Editing an antibody Fv against the chaperone SigE

The starting design was an antibody Fv modelled against the chaperone SigE from Salmonella typhimurium. All complexes were predicted, and the effects on binding were computed from them rather than measured.

Target: MESLLNRLYDALGLDAPEDEPLLIIDDGIQVYFNESDHTLEMCCPFMPLPDDILTLQHFLRLNYTSAVTIGADADNTALVALYRLPQTSTEEEALTGFELFISNVKQLKEHYA

Starting design: VH: QVQLVQSGAEVKKPGSSVKVSCKASGGTSRLYADNWVRQAPGQGLEWMGGILSILGIKNYAQKFQGRVTITADKSTSTAYMELSSLRSEDTAVYYCARIDLGGSRSYNFMDVWGQGTTVTVSS VL: QSVLTQPPSASGTPGQRVTISCSGSSSNLRSSYMNWYQQLPGTAPKLLIYDNDKRPSGVPDRFSGSKSGTSASLAISGLQSEDEADYYCAARLRGKSVIVFGGGIKLTVL

A model of the two together, with the target as the first chain:
Amino acid sequence: MESLLNRLYDALGLDAPEDEPLLIIDDGIQVYFNESDHTLEMCCPFMPLPDDILTLQHFLRLNYTSAVTIGADADNTALVALYRLPQTSTEEEALTGFELFISNVKQLKEHYA
Amino acid sequence: QVQLVQSGAEVKKPGSSVKVSCKASGGTSRLYADNWVRQAPGQGLEWMGGILSILGIKNYAQKFQGRVTITADKSTSTAYMELSSLRSEDTAVYYCARIDLGGSRSYNFMDVWGQGTTVTVSS
Amino acid sequence: QSVLTQPPSASGTPGQRVTISCSGSSSNLRSSYMNWYQQLPGTAPKLLIYDNDKRPSGVPDRFSGSKSGTSASLAISGLQSEDEADYYCAARLRGKSVIVFGGGIKLTVL
């Protein structure tokens, strides 16, 4: 069965993904894709990782209402937005999820970065 | 619901360039691709390329690679197609057409077309 | 040479059923969606059938599409004089960023 990432790229009219799947969109938004047996993950770093606890707690609380997950990257250099879909998702669900992800990342960058 | 209005007819000399504009109004979709299709007199439709709105990714038919440049200006809701090194064989009607991905799935069909722009290349 | 091949012309009489064919030469078309465009003389093309067999709002149900493998058909039942037009099949090649059109078929209503 073709992976969800391949189906998303096809739905967007893009050539099949090659090496490190990365889409660069307007305003410098870089979307990284990671796949496992079960999930497709979209990831976008949107600001440097804050070093004060009050700001970090604010972002933790935002996860209660945010449509995307806000976390730190593995190297503790950036706040990242994350969105995960099951590999069993439809192409329509992947497109909707991608549009939702981009919209939310743009809002995060506009408000906090 | 979305309407595409193209720039007016052009007469060009061989070796020059032409830039055709396509202004969109009335649409609400954020995810779409604006495509360019030409039709020489008495001939069929020929896809030239397109641009994916939110990503800015451009795809060109191999035949036009190196001669065509497709761009978009989000602030004016206008897409552009520029064809360089014009030859008499480039005489055609040039259409812009939109694929709307927001309500439908996939980069698949062009549901809205501009009125066409006639480009005549003659000495 | 052509990825999508259509006969150059077809004809029918009013009230009859006509079937217009489109043959694909690329295996990428097996999983692609076929679309059909109608072009009346002197006008821009108009979407007639999308995703193999679906009609946009405003297209009469006497137009129908089908696809099998890499080949597709457009059927017009109850043929009318205003159906005289050029008809194009088109598809995006699956896994590619390339859109292809058939050569078009001129339908004459006798």

Numbering is sequential along each chain. In CDR-H2, heavy-chain Leu52, Leu55 and Ile57 covered a hydrophobic patch of target Leu12, Leu14, Ile25 and Phe98. In CDR-H3, heavy-chain Tyr107 lay along target Ala11 to Gly13. CDR-L3 supplied a polar edge, with light-chain Arg92 and Arg94 salt-bridged to target Asp10.

1. Heavy-chain arginine 105 to glycine probably tightened binding, according to the prediction, and gave the new running best. The CDR-H3 arginine had only grazed target Leu95, and glycine merely brushed target Ala11, Glu91 and Leu95, so the contacts did not explain the gain.

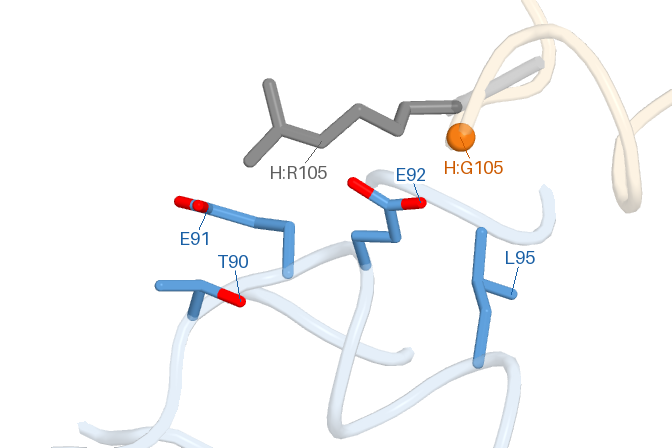
Heavy-chain arginine 105 (gray) to glycine (orange), with target Glu91, Glu92 and Leu95 in blue. Throughout, dashed lines are the polar contacts of just the one model drawn; the description keeps to bonds found in a majority of the models.

2. The candidate carrying heavy-chain isoleucine 54 to leucine, leucine 55 to isoleucine and glycine 105 back to arginine outperformed the running best in predicted binding and replaced it. Where heavy-chain Ile54 had scarcely reached the target, Leu54 packed against target Glu99 and Ile102, its backbone hydrogen-bonded to target Lys106. Heavy-chain Ile55 kept target Ile25 and Phe98 and added Ile102. A closer fit of CDR-H2 against this helix seemed likely, though this candidate isolated no single edit.

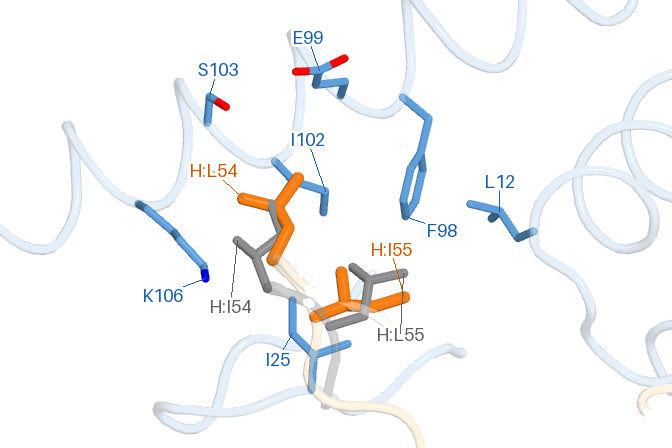
Heavy-chain isoleucine 54 to leucine and leucine 55 to isoleucine, with target Ile25, Phe98, Glu99 and Ile102.

3. Heavy-chain isoleucine 55 to histidine was expected to leave the binder far less able to bind, and was dropped. No reliable pose emerged. Isoleucine had sat among target Ile25, Phe98 and Ile102, presumably a poor environment for a polar ring.

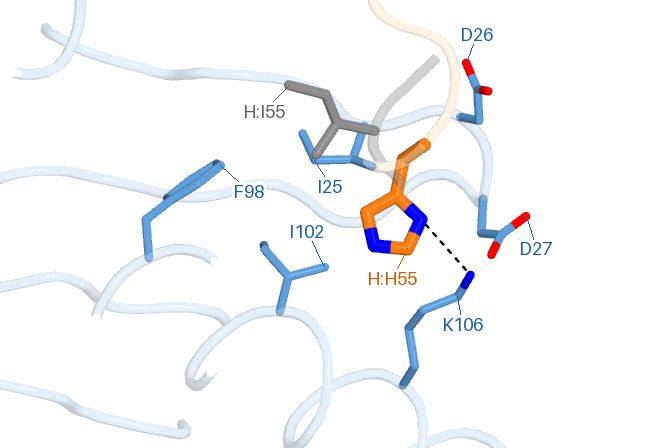
Heavy-chain isoleucine 55 to histidine, with target Ile25, Phe98 and Ile102.

4. Against the target, heavy-chain leucine 54 back to isoleucine performed worse than the running best in the model, so leucine stayed. Isoleucine held target Ile102 but lost the Glu99 packing and Lys106 hydrogen bond, while heavy-chain Ile55 traded target Ile102 for Leu12. Since these side chains are isomers, the position of the branch probably mattered.

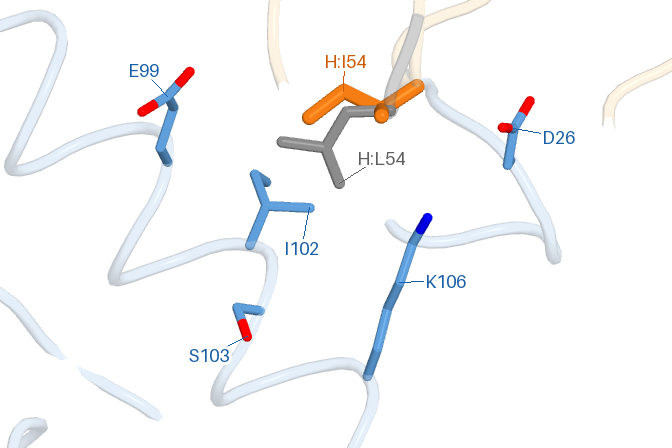
Heavy-chain leucine 54 to isoleucine, with target Glu99, Ile102 and Lys106.

5. For heavy-chain arginine 30 to leucine and isoleucine 55 to arginine, with light-chain serine 97 to arginine, the computed consequence was far weaker binding, and none was kept. The Fv could not be placed with confidence. A charge in the hydrophobic patch was one plausible cause, but light-chain Ser97 had also been hydrogen-bonded to target Asp15.

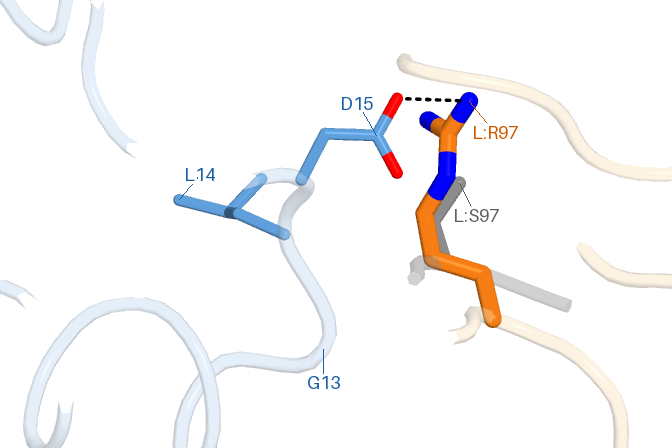
Light-chain serine 97 to arginine, with target Gly13, Leu14 and Asp15.

6. Heavy-chain isoleucine 55 to leucine, isoleucine 57 to lysine and serine 104 to glycine left predicted binding about as tight, and the running best stood. Heavy-chain Leu55 spread to target Leu14 and Leu23, and heavy-chain Lys74 gained a salt bridge to target Asp26. Meanwhile heavy-chain Leu54 came off target Glu99 and Ile102, and the glycine only skimmed target Glu92. Gains and losses may have cancelled.

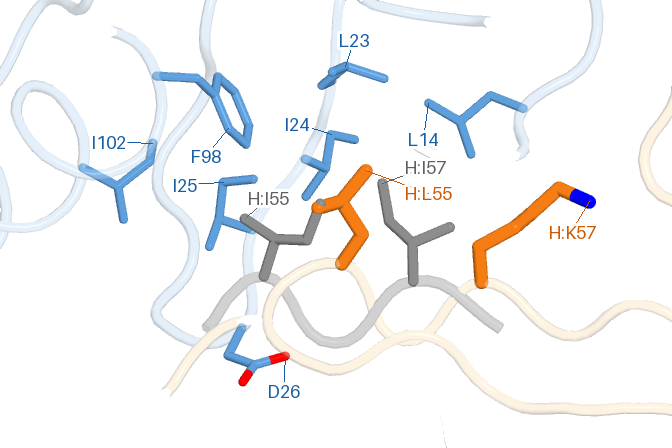
Heavy-chain isoleucine 55 to leucine and isoleucine 57 to lysine, with target Leu14, Leu23, Ile25 and Phe98.

7. The candidate carrying heavy-chain arginine 30 to lysine and serine 104 to tyrosine, with light-chain arginine 94 to methionine, underperformed the running best in modelled binding and was set aside. The lysine rested on target Glu99, and the tyrosine kept contact with target Glu92. Neutral methionine, however, gave up the salt bridges to target Glu2, Asp10 and Glu91, the likeliest cost, though it was not tested alone.

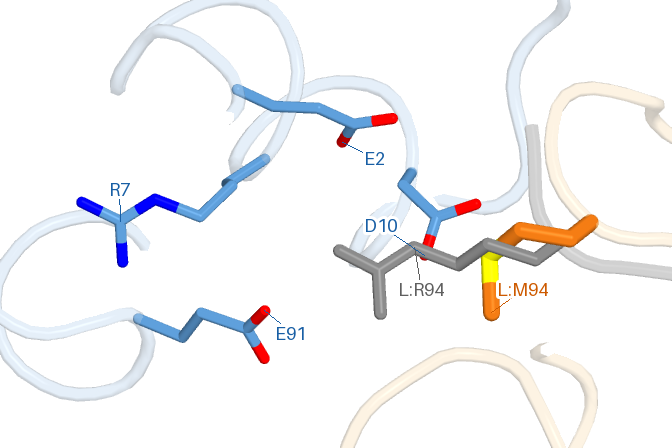
Light-chain arginine 94 to methionine, with target Glu2, Asp10 and Glu91.

8. Heavy-chain asparagine 59 to glutamine and tyrosine 107 to glycine, with light-chain glycine 95 to asparagine, were expected to leave the binder about as able to bind, and were not adopted. The tyrosine's contacts vanished, but heavy-chain Gln59 and Asn108 hydrogen-bonded to the backbone of target Gly13 and Ala11, respectively, perhaps compensating. Light-chain Asn95 preserved glycine's main-chain bonds to target Asp10 and Ala16.

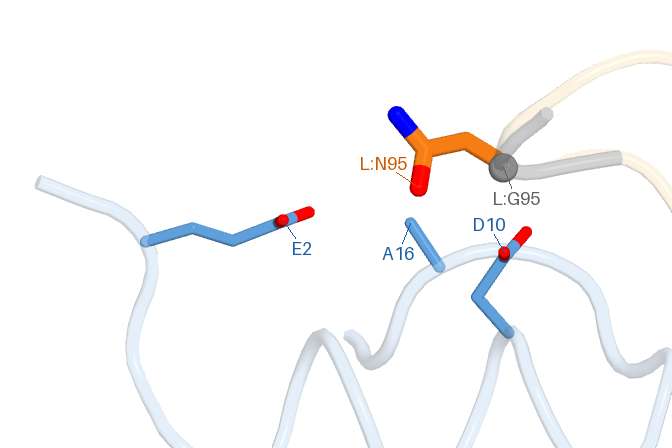
Light-chain glycine 95 to asparagine, with target Glu2, Asp10 and Ala16.

9. Against the target, heavy-chain glycine 56 to aspartate performed on par with the running best in the prediction, and glycine stayed. The edit put a carboxylate near target Asp26, while heavy-chain Leu31 picked up target Leu95. Any repulsion was apparently small or offset.

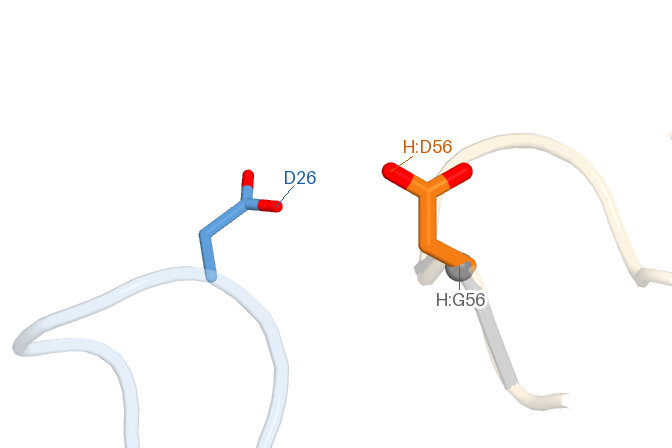
Heavy-chain glycine 56 to aspartate, with target Asp26.

10. For heavy-chain isoleucine 57 to lysine alone, computed binding worsened, and isoleucine was retained. Lysine still lay against target Leu14, but hydrophobic contacts shifted: despite gains elsewhere, heavy-chain Ile55 lost target Ile102 and heavy-chain Leu101 lost target Leu12. Lysine may unsettle this patch, at a cost that its companion edits masked in candidate 6.

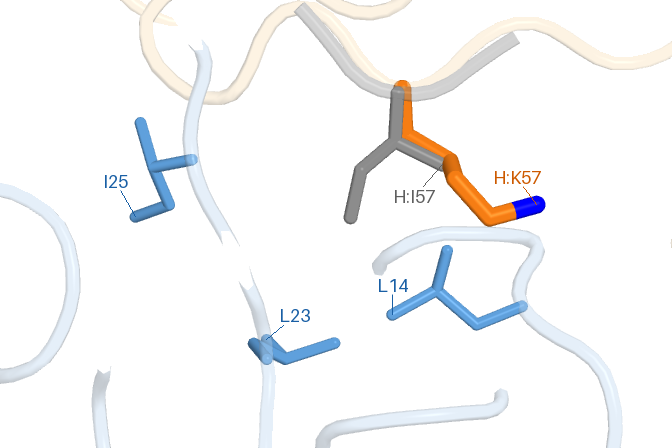
Heavy-chain isoleucine 57 to lysine, with target Leu14, Leu23 and Ile25.

11. Heavy-chain isoleucine 55 to leucine alone probably left binding about as tight, judging by the model, and was not carried forward. Leucine covered the same target Ile25, Phe98 and Ile102 and added a backbone hydrogen bond to target Asp26, while light-chain Arg94 lost target Asp10. Together with candidate 4, this pointed to heavy-chain Leu54 as the useful edit in candidate 2.

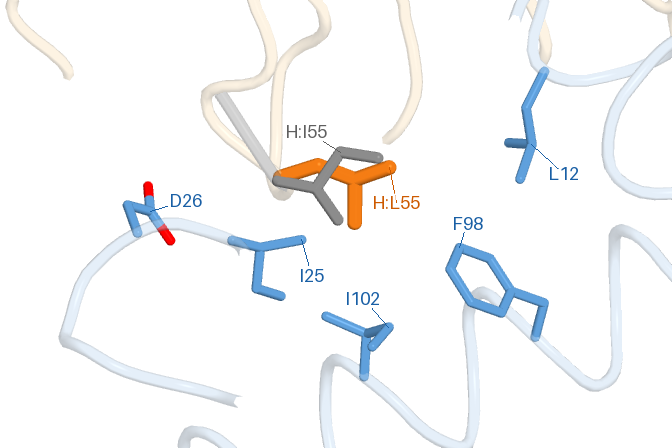
Heavy-chain isoleucine 55 to leucine, with target Ile25, Asp26, Phe98 and Ile102.

12. The candidate carrying heavy-chain leucine 101 to glutamate and tyrosine 107 to valine, with light-chain serine 97 to lysine, fell far below the running best in predicted binding and was discarded. It gave no trustworthy pose. Both replaced heavy-chain residues had leaned on target Leu12, where a carboxylate would presumably be costly to bury. The serine's hydrogen bonding to target Asp15 may also have been missed.

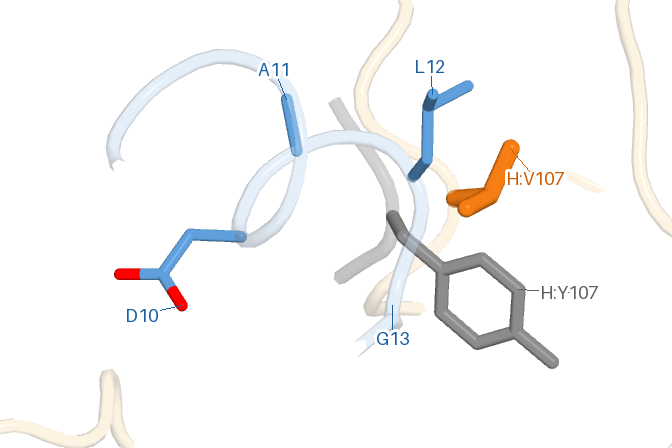
Heavy-chain tyrosine 107 to valine, with target Ala11, Leu12 and Gly13.

13. Heavy-chain isoleucine 55 to valine, arginine 105 to phenylalanine and tyrosine 107 to histidine were expected to leave the binder better able to bind, and all entered the running best. Valine kept the hydrophobic contacts and added a backbone hydrogen bond to target Asp26, while heavy-chain Ile57 reached target Leu23. Phenylalanine lay against target Glu91 and Glu92, whereas arginine had hardly engaged. Histidine gave up tyrosine's contacts, so the gains presumably outweighed that loss, though their shares could not be separated.

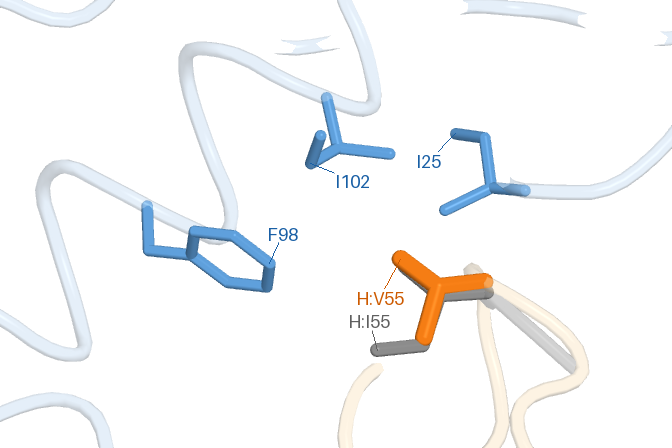
Heavy-chain isoleucine 55 to valine, with target Ile25, Phe98 and Ile102.

14. Against the target, heavy-chain arginine 30 to histidine and histidine 107 to valine, with light-chain glycine 95 to arginine, performed far worse than the running best in the model and were rejected. Heavy-chain His30 hydrogen-bonded to target Glu99, the valine met target Ala11 and Gly13, and light-chain Arg95 salt-bridged to target Glu2. However, heavy-chain Leu31, Ile57 and Leu101 lost target Glu99, Leu23 and Leu12, respectively. Those losses may have mattered, but the contacts did not explain so large a drop.

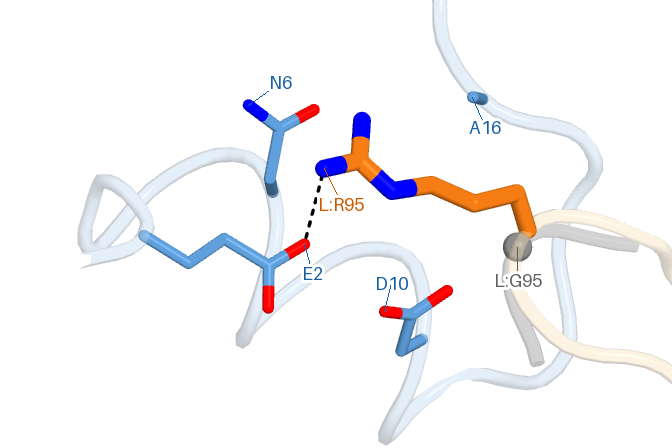
Light-chain glycine 95 to arginine, with target Glu2, Asn6, Asp10 and Ala16.

Candidate 13 was the best overall, differing from the start by heavy-chain Leu54, Val55, Phe105 and His107. It was predicted to bind far better than the starting design, with moderate confidence in its interface.

Final design: VH: QVQLVQSGAEVKKPGSSVKVSCKASGGTSRLYADNWVRQAPGQGLEWMGGILSLVGIKNYAQKFQGRVTITADKSTSTAYMELSSLRSEDTAVYYCARIDLGGSFSHNFMDVWGQGTTVTVSS VL: QSVLTQPPSASGTPGQRVTISCSGSSSNLRSSYMNWYQQLPGTAPKLLIYDNDKRPSGVPDRFSGSKSGTSASLAISGLQSEDEADYYCAARLRGKSVIVFGGGIKLTVL

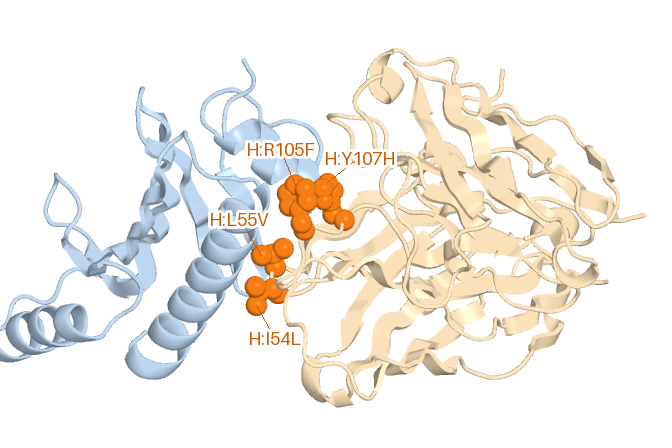
The final complex, with the target pale blue, the binder pale orange and side chains that differ from the start as orange spheres.

The predictions favored an aliphatic CDR-H2 over the target's hydrophobic patch. Heavy-chain position 54 preferred leucine to isoleucine against target Glu99 and Ile102. Position 55 accepted valine, isoleucine or leucine against target Ile25 and Phe98, and position 57 preferred isoleucine to lysine. Heavy-chain Leu31, Leu52 and Leu101 covered target Leu12. Alongside other edits, phenylalanine suited heavy-chain position 105, and tyrosine at 107 was dispensable.

At the acidic edge, the favored designs kept light-chain Arg92 and Arg94 on target Asp10, the backbone bonds of light-chain position 95, and the small, polar light-chain Ser97 on target Asp15. The predictions argued against histidine at heavy-chain 55 and, less directly, against charges at heavy-chain 55 or 101, a neutral residue at light-chain 94, and long basic side chains at light-chain 95 or 97.